# Designing an antibody Fv against glycine cleavage system H protein

The target is glycine cleavage system H protein from Methylophaga lonarensis: MAECEVHENPEQLKYTTQHLWLEQQAGDVWKLGITEFAQDQLGDLVYVTLPSLGEVYSEGAIVAVLESVKSATEITLPFTGTVTMINQELADRPELINQEPYEGGWLFSVSPKQQTDMQQFLSAADYDALLDA

The starting Fv, with heavy chain (HC) and light chain (LC) each numbered sequentially: VH: DVQLQESGPSLVKPSQTLSLTCSVTGDSITSGDWSWIRKFPGNRLEYMGFVNTGGTSYYNPSLKSRISITRDTSKNQYYLDLNSVTTEDTATYYCANNNFIYWGQGTLVTVSA VL: DIVLTQSPATLSVTPGNSVSLSCRASQSVGILVHWYQQKSHESPRLLIKYADTLMSGIPSRFSGSGSGTDFTLSINSVETEDFGMYFCQQIVEDHITFGGGTKLEIK

Structure prediction before any mutation:
């Protein structure tokens, strides 16, 4: 069985052990989504609940819910921060998460309360190693 | 108590490379993200880019291949290089951290033949 | 490019009166708007981050509001130290832009 099907995990991103990716942007803002691996594990998504714009969420708080026909998966925030933008297209096109997990399938952006929290996440290489079964 | 100070030439000729230094005191540059901003005559501000804690640089797309932002962690400095300048690059150049709380005092660079 | 249009370009006010400065984005920017004050011969000073969050050390007479495309900086009871330039900034991805500024001057 092939666990390392190559949809490259982009090298410029950071990753979590819960299969989130994080993209640093200017102005102390980070864009978040789920990895190619995570979207494949979840299957086809039909509905997405996104966080509230402008709200502060604590590390570990539920910030999104991804729903397939079979189940709902809760996304927790890996650091404390303020939601600065949400992907409104997902209301009409949740399949973007499956089709373009690193591009049009992004979920929301967050500004961290503490910049030092952003030093804890995995490089693409370390995330690849995590996926190695 | 982070402080930033720009240094470099005040006059650059067209087609040359504009090179500026930002000296950071009060914190290690490896602990933050550091940016360059410029203000043109007429009060128009332009964000130029930043270098992150790992040394990776991100640039304003409008500056594309003309810009380079680098750092020297042993000197606690980061740098702006802007290639192939024209008179339209005349501006006051500021260094700032990437959440825009700490700014240098700015340095005027004139591009003139 | 996301264009930020600030209005008015110049605002004349008598100290003690209140004012509002407008910043309009050409497309939605969520709450990714910052406001700056810049006085003559000084660097910009961050007043408000993310549309409405007042920075530490900024007087409470300053406030911000808005989301999406329309943003407002309000100054309640303008003081003589408030005169200068005010800029809005949007921070969507790596395509950061600034407004053209509003000059706040004594009437």
């Amino acid at each position: 069985m092939a666990e390392c099907e190559v949809h490259e995990n982009p090298e410029q991103l950071k990753y979590t052990t819960q299969h989130l990716w994080l993209e640093q942007q200017a102005g102390d803002v980070w864009k978040l989504g789920i990895t190619e691996f995570a979207q494949d594990q979840l299957g086809d998504l039909v509905y997405v609940t996104l966080p509230s714009l402008g709200e502060v969420y604590s590390e570990g708080a539920i910030v999104a819910v991804l729903e397939s026909v079979k189940s709902a998966t809760e996304i927790t925030l890996p650091f404390t921060g303020t939601v600065t933008m949400i992907n409104q297209e997902l209301a009409d096109r949740p399949e973007l998460i499956n089709q373009e997990p690193y591009e049009g399938g992004w979920l929301f952006s967050v500004s961290p309360k503490q910049q030092t929290d952003m030093q804890q996440f995995l490089s693409a290489a370390d995330y690849d190693a995590l996926l190695d079964a | 108590d982070v402080q930033l100070q720009e240094s470099g030439p005040s006059l650059v000729k067209p087609s040359q490379t504009l090179s500026l230094t930002c000296s950071v005191t009060g914190d290690s540059i490896t602990s933050g993200d550091w940016s360059w901003i410029r203000k043109f005559p007429g009060n128009r501000l332009e964000y130029m880019g930043f270098v992150n804690t790992g040394g990776t640089s991100y640039y304003n797309p409008s500056l594309k291949s003309r810009i380079s932002i680098t750092r020297d962690t042993s000197k606690n400095q980061y740098y702006l290089d802007l290639n192939s300048v024209t008179t339209e690059d005349t501006a006051t150049y500021y260094c700032a951290n990437n959440n825009f709380i700490y700014w240098g005092q700015g340095t005027l660079v004139t591009v003139s033949a | 490019d996301i264009v930020l249009t600030q209005s008015p370009a110049t605002l004349s006010v008598t100290p003690g009166n209140s004012v509002s400065l407008s910043c309009r984005a050409s497309q939605s920017v969520g709450i990714l708007v910052h406001w700056y004050q810049q006085k003559s011969h000084e660097s910009p000073r961050l007043l408000i981050k993310y549309a409405d969050t007042l920075m530490s050390g900024i007087p409470s007479r300053f406030s911000g509001s808005g989301s999406g495309t329309d943003f407002t900086l309000s100054i309640n009871s303008v003081e003589t130290e408030d005169f200068g330039m005010y800029f809005c900034q949007q921070i969507v991805e790596d395509h950061i832009t600034f407004g053209g500024g509003t000059k706040l001057e004594i009437k």

All structures and binding effects described here are predicted by computation, and none has been measured.

## The heavy-chain loops and their light-chain neighbors

The first candidate changes HC tyrosine 58 to aspartate, asparagine 98 to leucine and asparagine 99 to aspartate. Predicted binding is greatly reduced. In the template, which is the best design so far, HC Asn98 rests on target Ala26 and shares a backbone hydrogen bond with Gly27. HC Asn99 lies against target Asp28, while HC Tyr58 only grazes the surface. An aspartate beside Asp28 could be repelled, but the candidate cannot be placed reliably enough to check this.

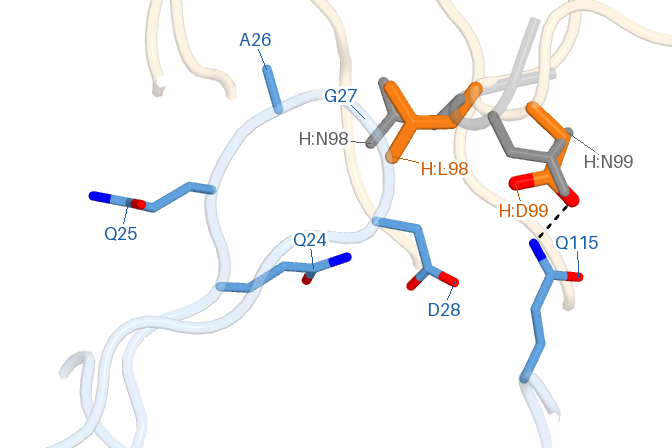
HC Asn98 to leucine and Asn99 to aspartate near target Gln24 through Asp28, with old side chains gray, new ones orange and target residues blue. Only one of the repeated predictions is pictured each time, with dashes for its possible hydrogen bonds; the discussion ignores those that don't recur across predictions.

Changing HC phenylalanine 100 to methionine and LC tyrosine 50 to glycine gives a poorer predicted binder. The template's HC Phe100 covers target Gly27. Its LC Tyr50 lies against target Thr84 and Ser111 and hydrogen-bonds to Ser111 and the Gly27 backbone. Glycine has no side chain to do this work, a plausible cost, although the new binding geometry is uncertain.

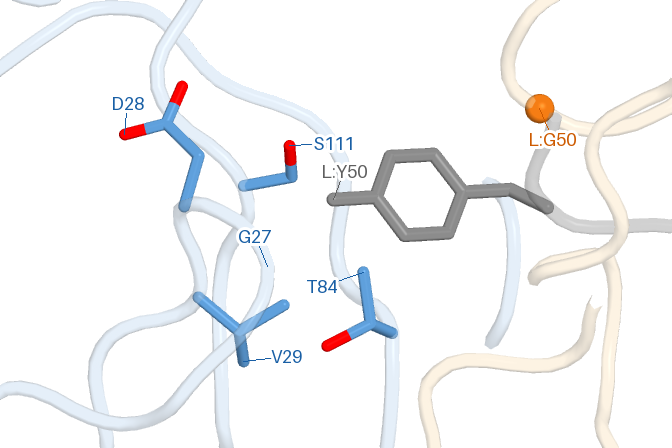
LC Tyr50 to glycine, with target Gly27, Thr84 and Ser111.

With HC asparagine 52 to aspartate and LC valine 92 to asparagine, the modelled interface deteriorates sharply. HC Asn52 originally hydrogen-bonds to target Gln24, and LC Val92 meets target Met85. Aspartate keeps asparagine's shape but cannot donate a side-chain hydrogen bond, which may matter here. No dependable complex emerges to show what either replacement does.

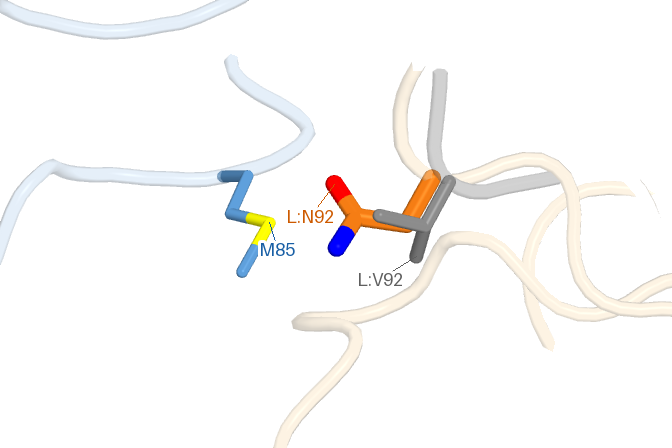
LC Val92 to asparagine beside target Met85.

The next candidate combines HC aspartate 33 to glutamate with LC isoleucine 91 to phenylalanine. It underperforms in silico. HC Glu33 keeps the hydrogen bond to target Gln24 and reaches Gln115, but brings its negative charge close to target Asp28. LC Phe91 settles on target Gly27, which isoleucine only brushed, while HC Asn98 loses its packing with Ala26 and HC Phe100 with Gly27. Repulsion and crowding may both contribute.

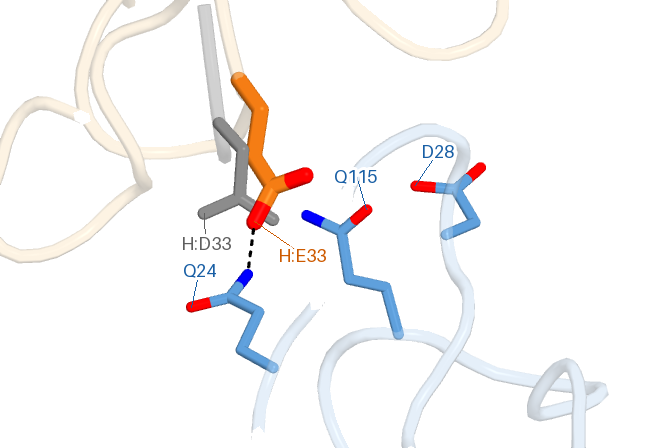
HC Asp33 to glutamate among target Gln24, Asp28 and Gln115.

Replacing HC threonine 30 with arginine and LC valine 92 with threonine leaves predicted binding essentially unchanged, and the template stays. HC Arg30 finds no stable partner where threonine had skimmed target Gln119. LC Thr92 meets target Met85 more lightly than valine does, suggesting that this contact contributes little.

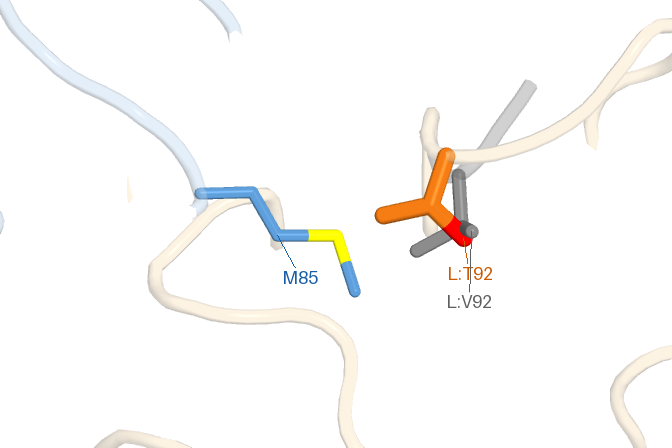
LC Val92 to threonine beside target Met85.

## The surface around target Ala26 and Thr84

HC glycine 54 to serine, HC asparagine 99 to glycine and LC isoleucine 31 to phenylalanine are tried together. The calculation strongly disfavors them. In the template, HC Gly54 has no lasting contact, HC Asn99 meets target Asp28, and LC Ile31 rests on target Leu53 and Thr84, with a backbone hydrogen bond to the latter. Glycine at HC 99 might loosen CDR-H3, but without a trustworthy complex no single replacement can be blamed.

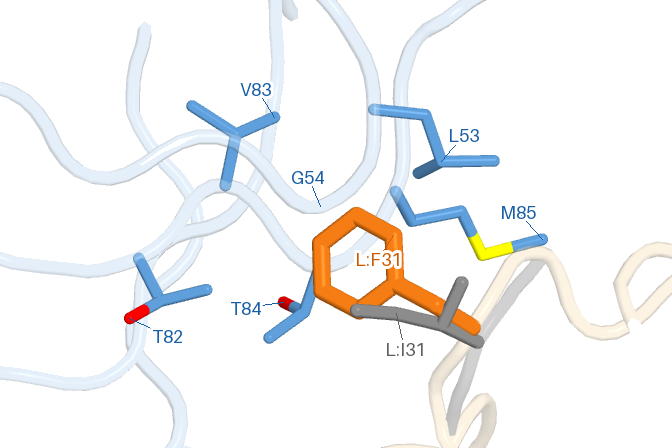
LC Ile31 to phenylalanine, overlaid on the template's pose near target Leu53, Gly54 and Thr84.

Changing HC phenylalanine 50 to isoleucine and LC leucine 32 to tyrosine yields a much poorer predicted binder. HC Phe50 spans target Gln24 to Ala26, and LC Leu32 fits against target Val29, Thr84 and Met85. The candidate's placement is unresolved; isoleucine may cover too little of the first patch, and tyrosine may overfill the second.

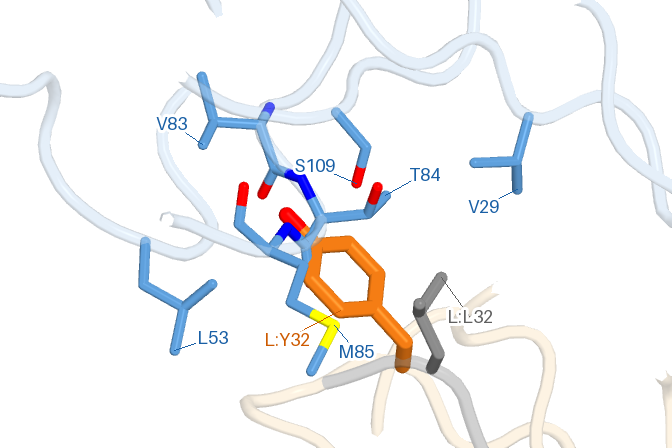
LC Leu32 to tyrosine, overlaid on the template's pose near target Val29, Thr84 and Met85.

The following candidate takes HC asparagine 98 to phenylalanine, LC isoleucine 91 to histidine and LC isoleucine 96 to methionine. Predicted binding falls steeply. All three original residues gather around target Ala26, with LC Ile91 only just reaching it. Larger side chains could obstruct the close backbone approach of HC 98 to target Gly27, though no reliable structure confirms this.

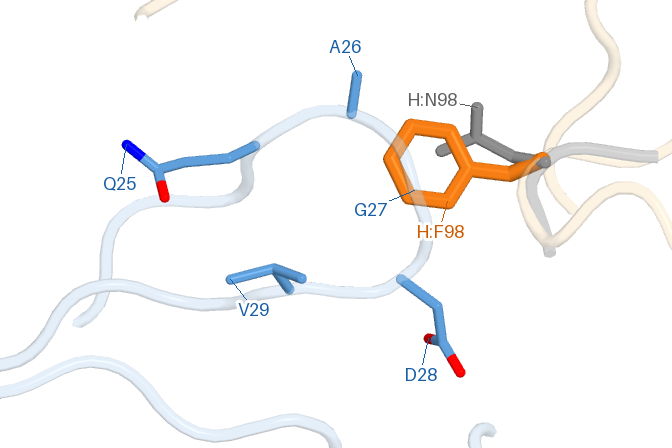
HC Asn98 to phenylalanine, overlaid on the template's pose beside target Gln25 through Val29.

A candidate with HC phenylalanine 50 to leucine, LC serine 28 to methionine and LC glycine 30 to glutamine underperforms the template in silico. The two original LC residues make only glancing contact around target Met85, whereas HC Phe50 covers target Gln24 to Ala26. Losing that broad ring is again a possible cause, but the new contacts cannot be established.

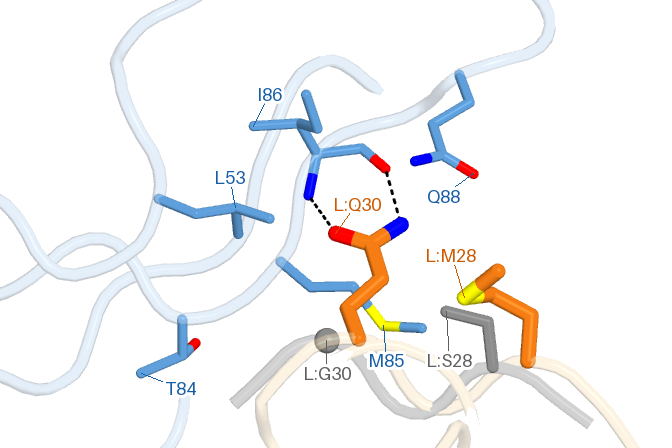
LC Ser28 to methionine and Gly30 to glutamine near target Leu53, Thr84 and Met85.

When HC asparagine 98 goes to serine and LC leucine 32 to tryptophan, the modelled interface deteriorates severely. Serine offers less surface to target Ala26, and tryptophan demands much more room than leucine occupies beside target Val29, Thr84 and Met85. No convincing arrangement is found. Smaller and larger residues at HC 98 have now fared badly, as have two aromatics at LC 32, though always alongside other replacements.

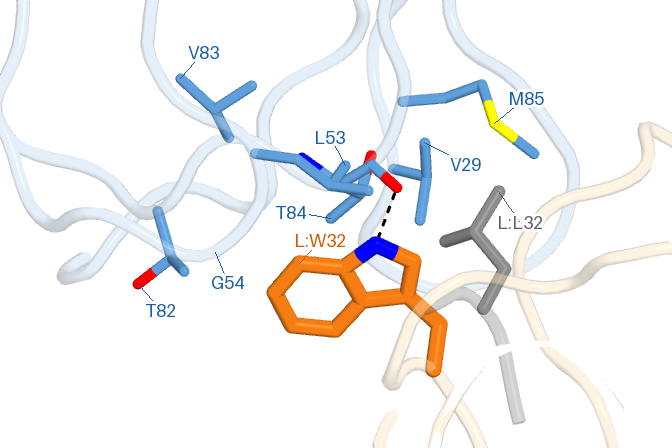
LC Leu32 to tryptophan near target Val29, Thr84 and Met85.

Next come HC aspartate 33 to glycine, LC isoleucine 31 to phenylalanine and LC aspartate 94 to asparagine. Predicted binding is greatly improved, and all three enter the template. LC Asn94 turns a faint contact into packing with target Gln25 and a hydrogen bond to the Ala26 backbone. LC Phe31 lies over target Gly54 and Thr84, giving up the Leu53 contact and the backbone bond. HC Gly33 and Asn52 no longer hydrogen-bond to target Gln24, but the HC Thr53 backbone now does, and HC Thr56 reaches target Gln12. LC Glu93 loses its salt bridge to target Lys31.

Removing two negative charges may suit this acidic target and let the loops settle differently. Because LC Phe31 also appeared in a strongly disfavored candidate, it cannot be credited alone.

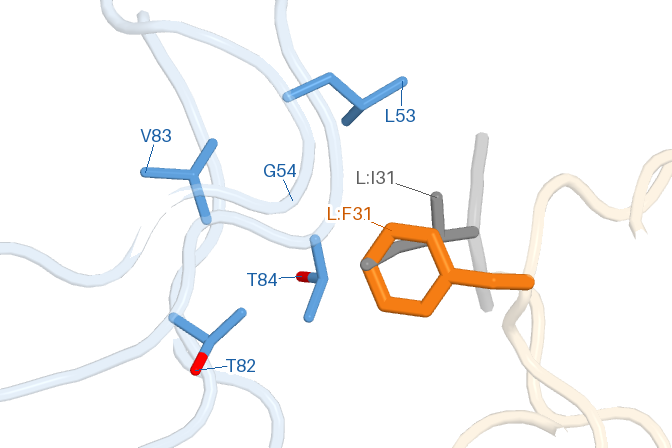
LC Ile31 to phenylalanine near target Leu53, Gly54 and Thr84.

## CDR-H2 and the target segment from Glu11 to Lys14

On this new template, HC glycine 54 to asparagine and LC valine 92 to arginine produce a better predicted binder, and both are kept. Where glycine had no stable contact, HC Asn54 hydrogen-bonds to the backbone of target Glu11, Gln12 and Leu13. An amide, being both donor and acceptor, suits such an exposed loop. LC Arg92 reaches target Met85, from which valine had drifted, and HC Thr53 now meets target Lys14. The new hydrogen bonds are a likely, though not isolated, source of the gain.

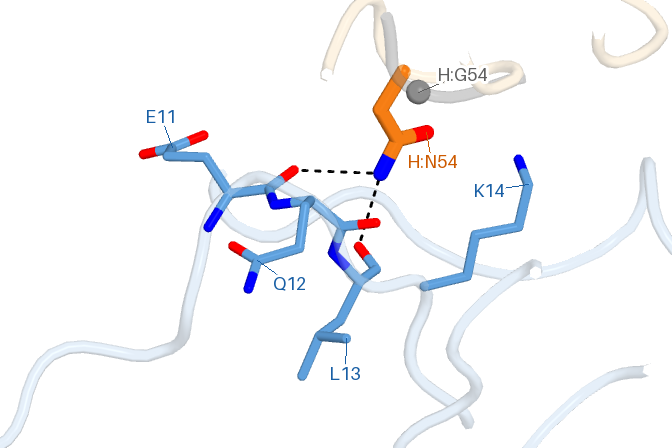
HC Gly54 to asparagine beside target Glu11 through Lys14.

Three HC replacements follow: threonine 53 to valine, threonine 56 to asparagine and asparagine 99 to serine. The calculation shows no clear preference, so none is retained. HC Val53 extends threonine's packing from target Lys14 to Gln24, Trp30 and Met118, and HC Asn56 still meets target Gln12. However, HC Ser99 largely withdraws from target Asp28, and hydrogen bonds to the target's Gln12 backbone and Glu23 disappear. Gains and losses may cancel.

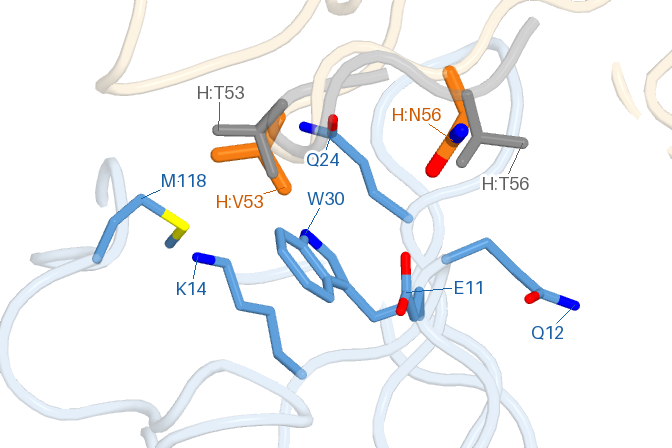
HC Thr53 to valine and Thr56 to asparagine, with target Gln12, Lys14, Trp30 and Met118.

HC threonine 53 to valine is then paired with HC glycine 32 to asparagine. The modelled interface improves, and both are adopted. HC Val53 again nestles among target Lys14, Gln24, Trp30 and Met118, where a methyl plausibly suits the nonpolar surroundings better than threonine's hydroxyl. HC Asn32 makes only light contacts, but HC Asp27 gains a hydrogen bond to target Gln115, and HC Asn52 one to the Gln24 backbone. The Gln12 and Glu23 bonds are lost here too, so the different outcome probably reflects valine's accompanying replacements.

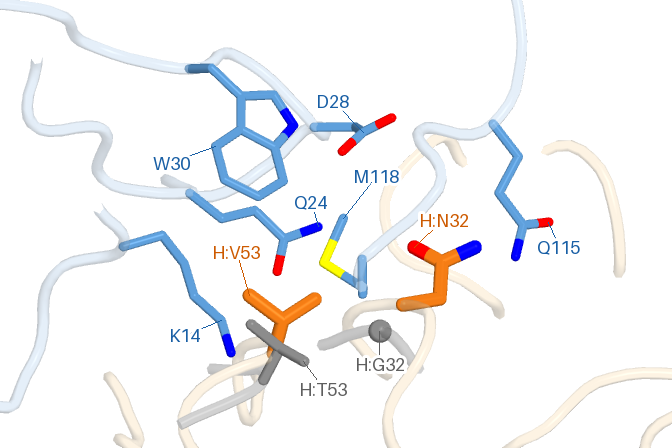
HC Thr53 to valine and Gly32 to asparagine, with target Lys14, Gln24, Trp30, Gln115 and Met118.

## The whole interface

This last candidate is the best overall, a far better predicted binder than the start, with a confidently modelled interface. It carries HC Asn32, Gly33, Val53 and Asn54, together with LC Phe31, Arg92 and Asn94.

Its sequence is: VH: DVQLQESGPSLVKPSQTLSLTCSVTGDSITSNGWSWIRKFPGNRLEYMGFVNVNGTSYYNPSLKSRISITRDTSKNQYYLDLNSVTTEDTATYYCANNNFIYWGQGTLVTVSA VL: DIVLTQSPATLSVTPGNSVSLSCRASQSVGFLVHWYQQKSHESPRLLIKYADTLMSGIPSRFSGSGSGTDFTLSINSVETEDFGMYFCQQIRENHITFGGGTKLEIK

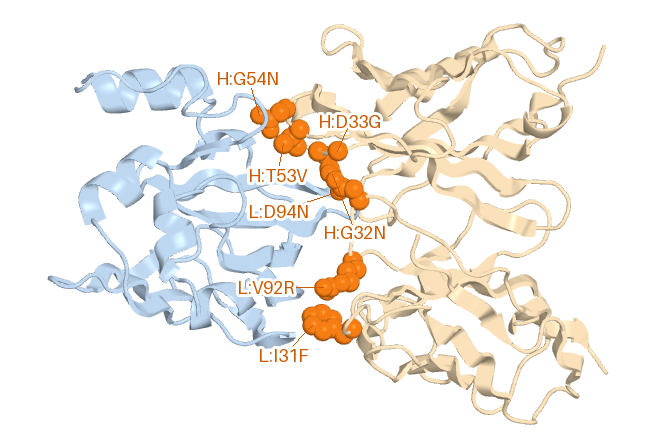
The final complex, with the target pale blue, the binder pale orange and side chains that differ from the start as orange spheres.

The predictions favor a binder that grips the target from Gln24 to Asp28, largely through its backbone. Neutral amides at HC 52, HC 98 and LC 94 supply hydrogen bonds, while an aromatic ring at HC 50 and isoleucine at LC 96 enclose Ala26. On one flank, they favor asparagine at HC 54 for the Glu11 to Leu13 loop and a compact hydrophobic residue at HC 53 against Trp30 and Met118. On the other, LC Phe31, Leu32 and Tyr50 cover Thr84, with the tyrosine bonding to Ser111.

The calculations disfavor candidates that put negative charge near target Asp28, crowd Ala26 and Gly27, enlarge LC 32 to an aromatic, or strip the rings from HC 50 or LC 50. Since every candidate combines replacements, these preferences for individual positions remain inferences.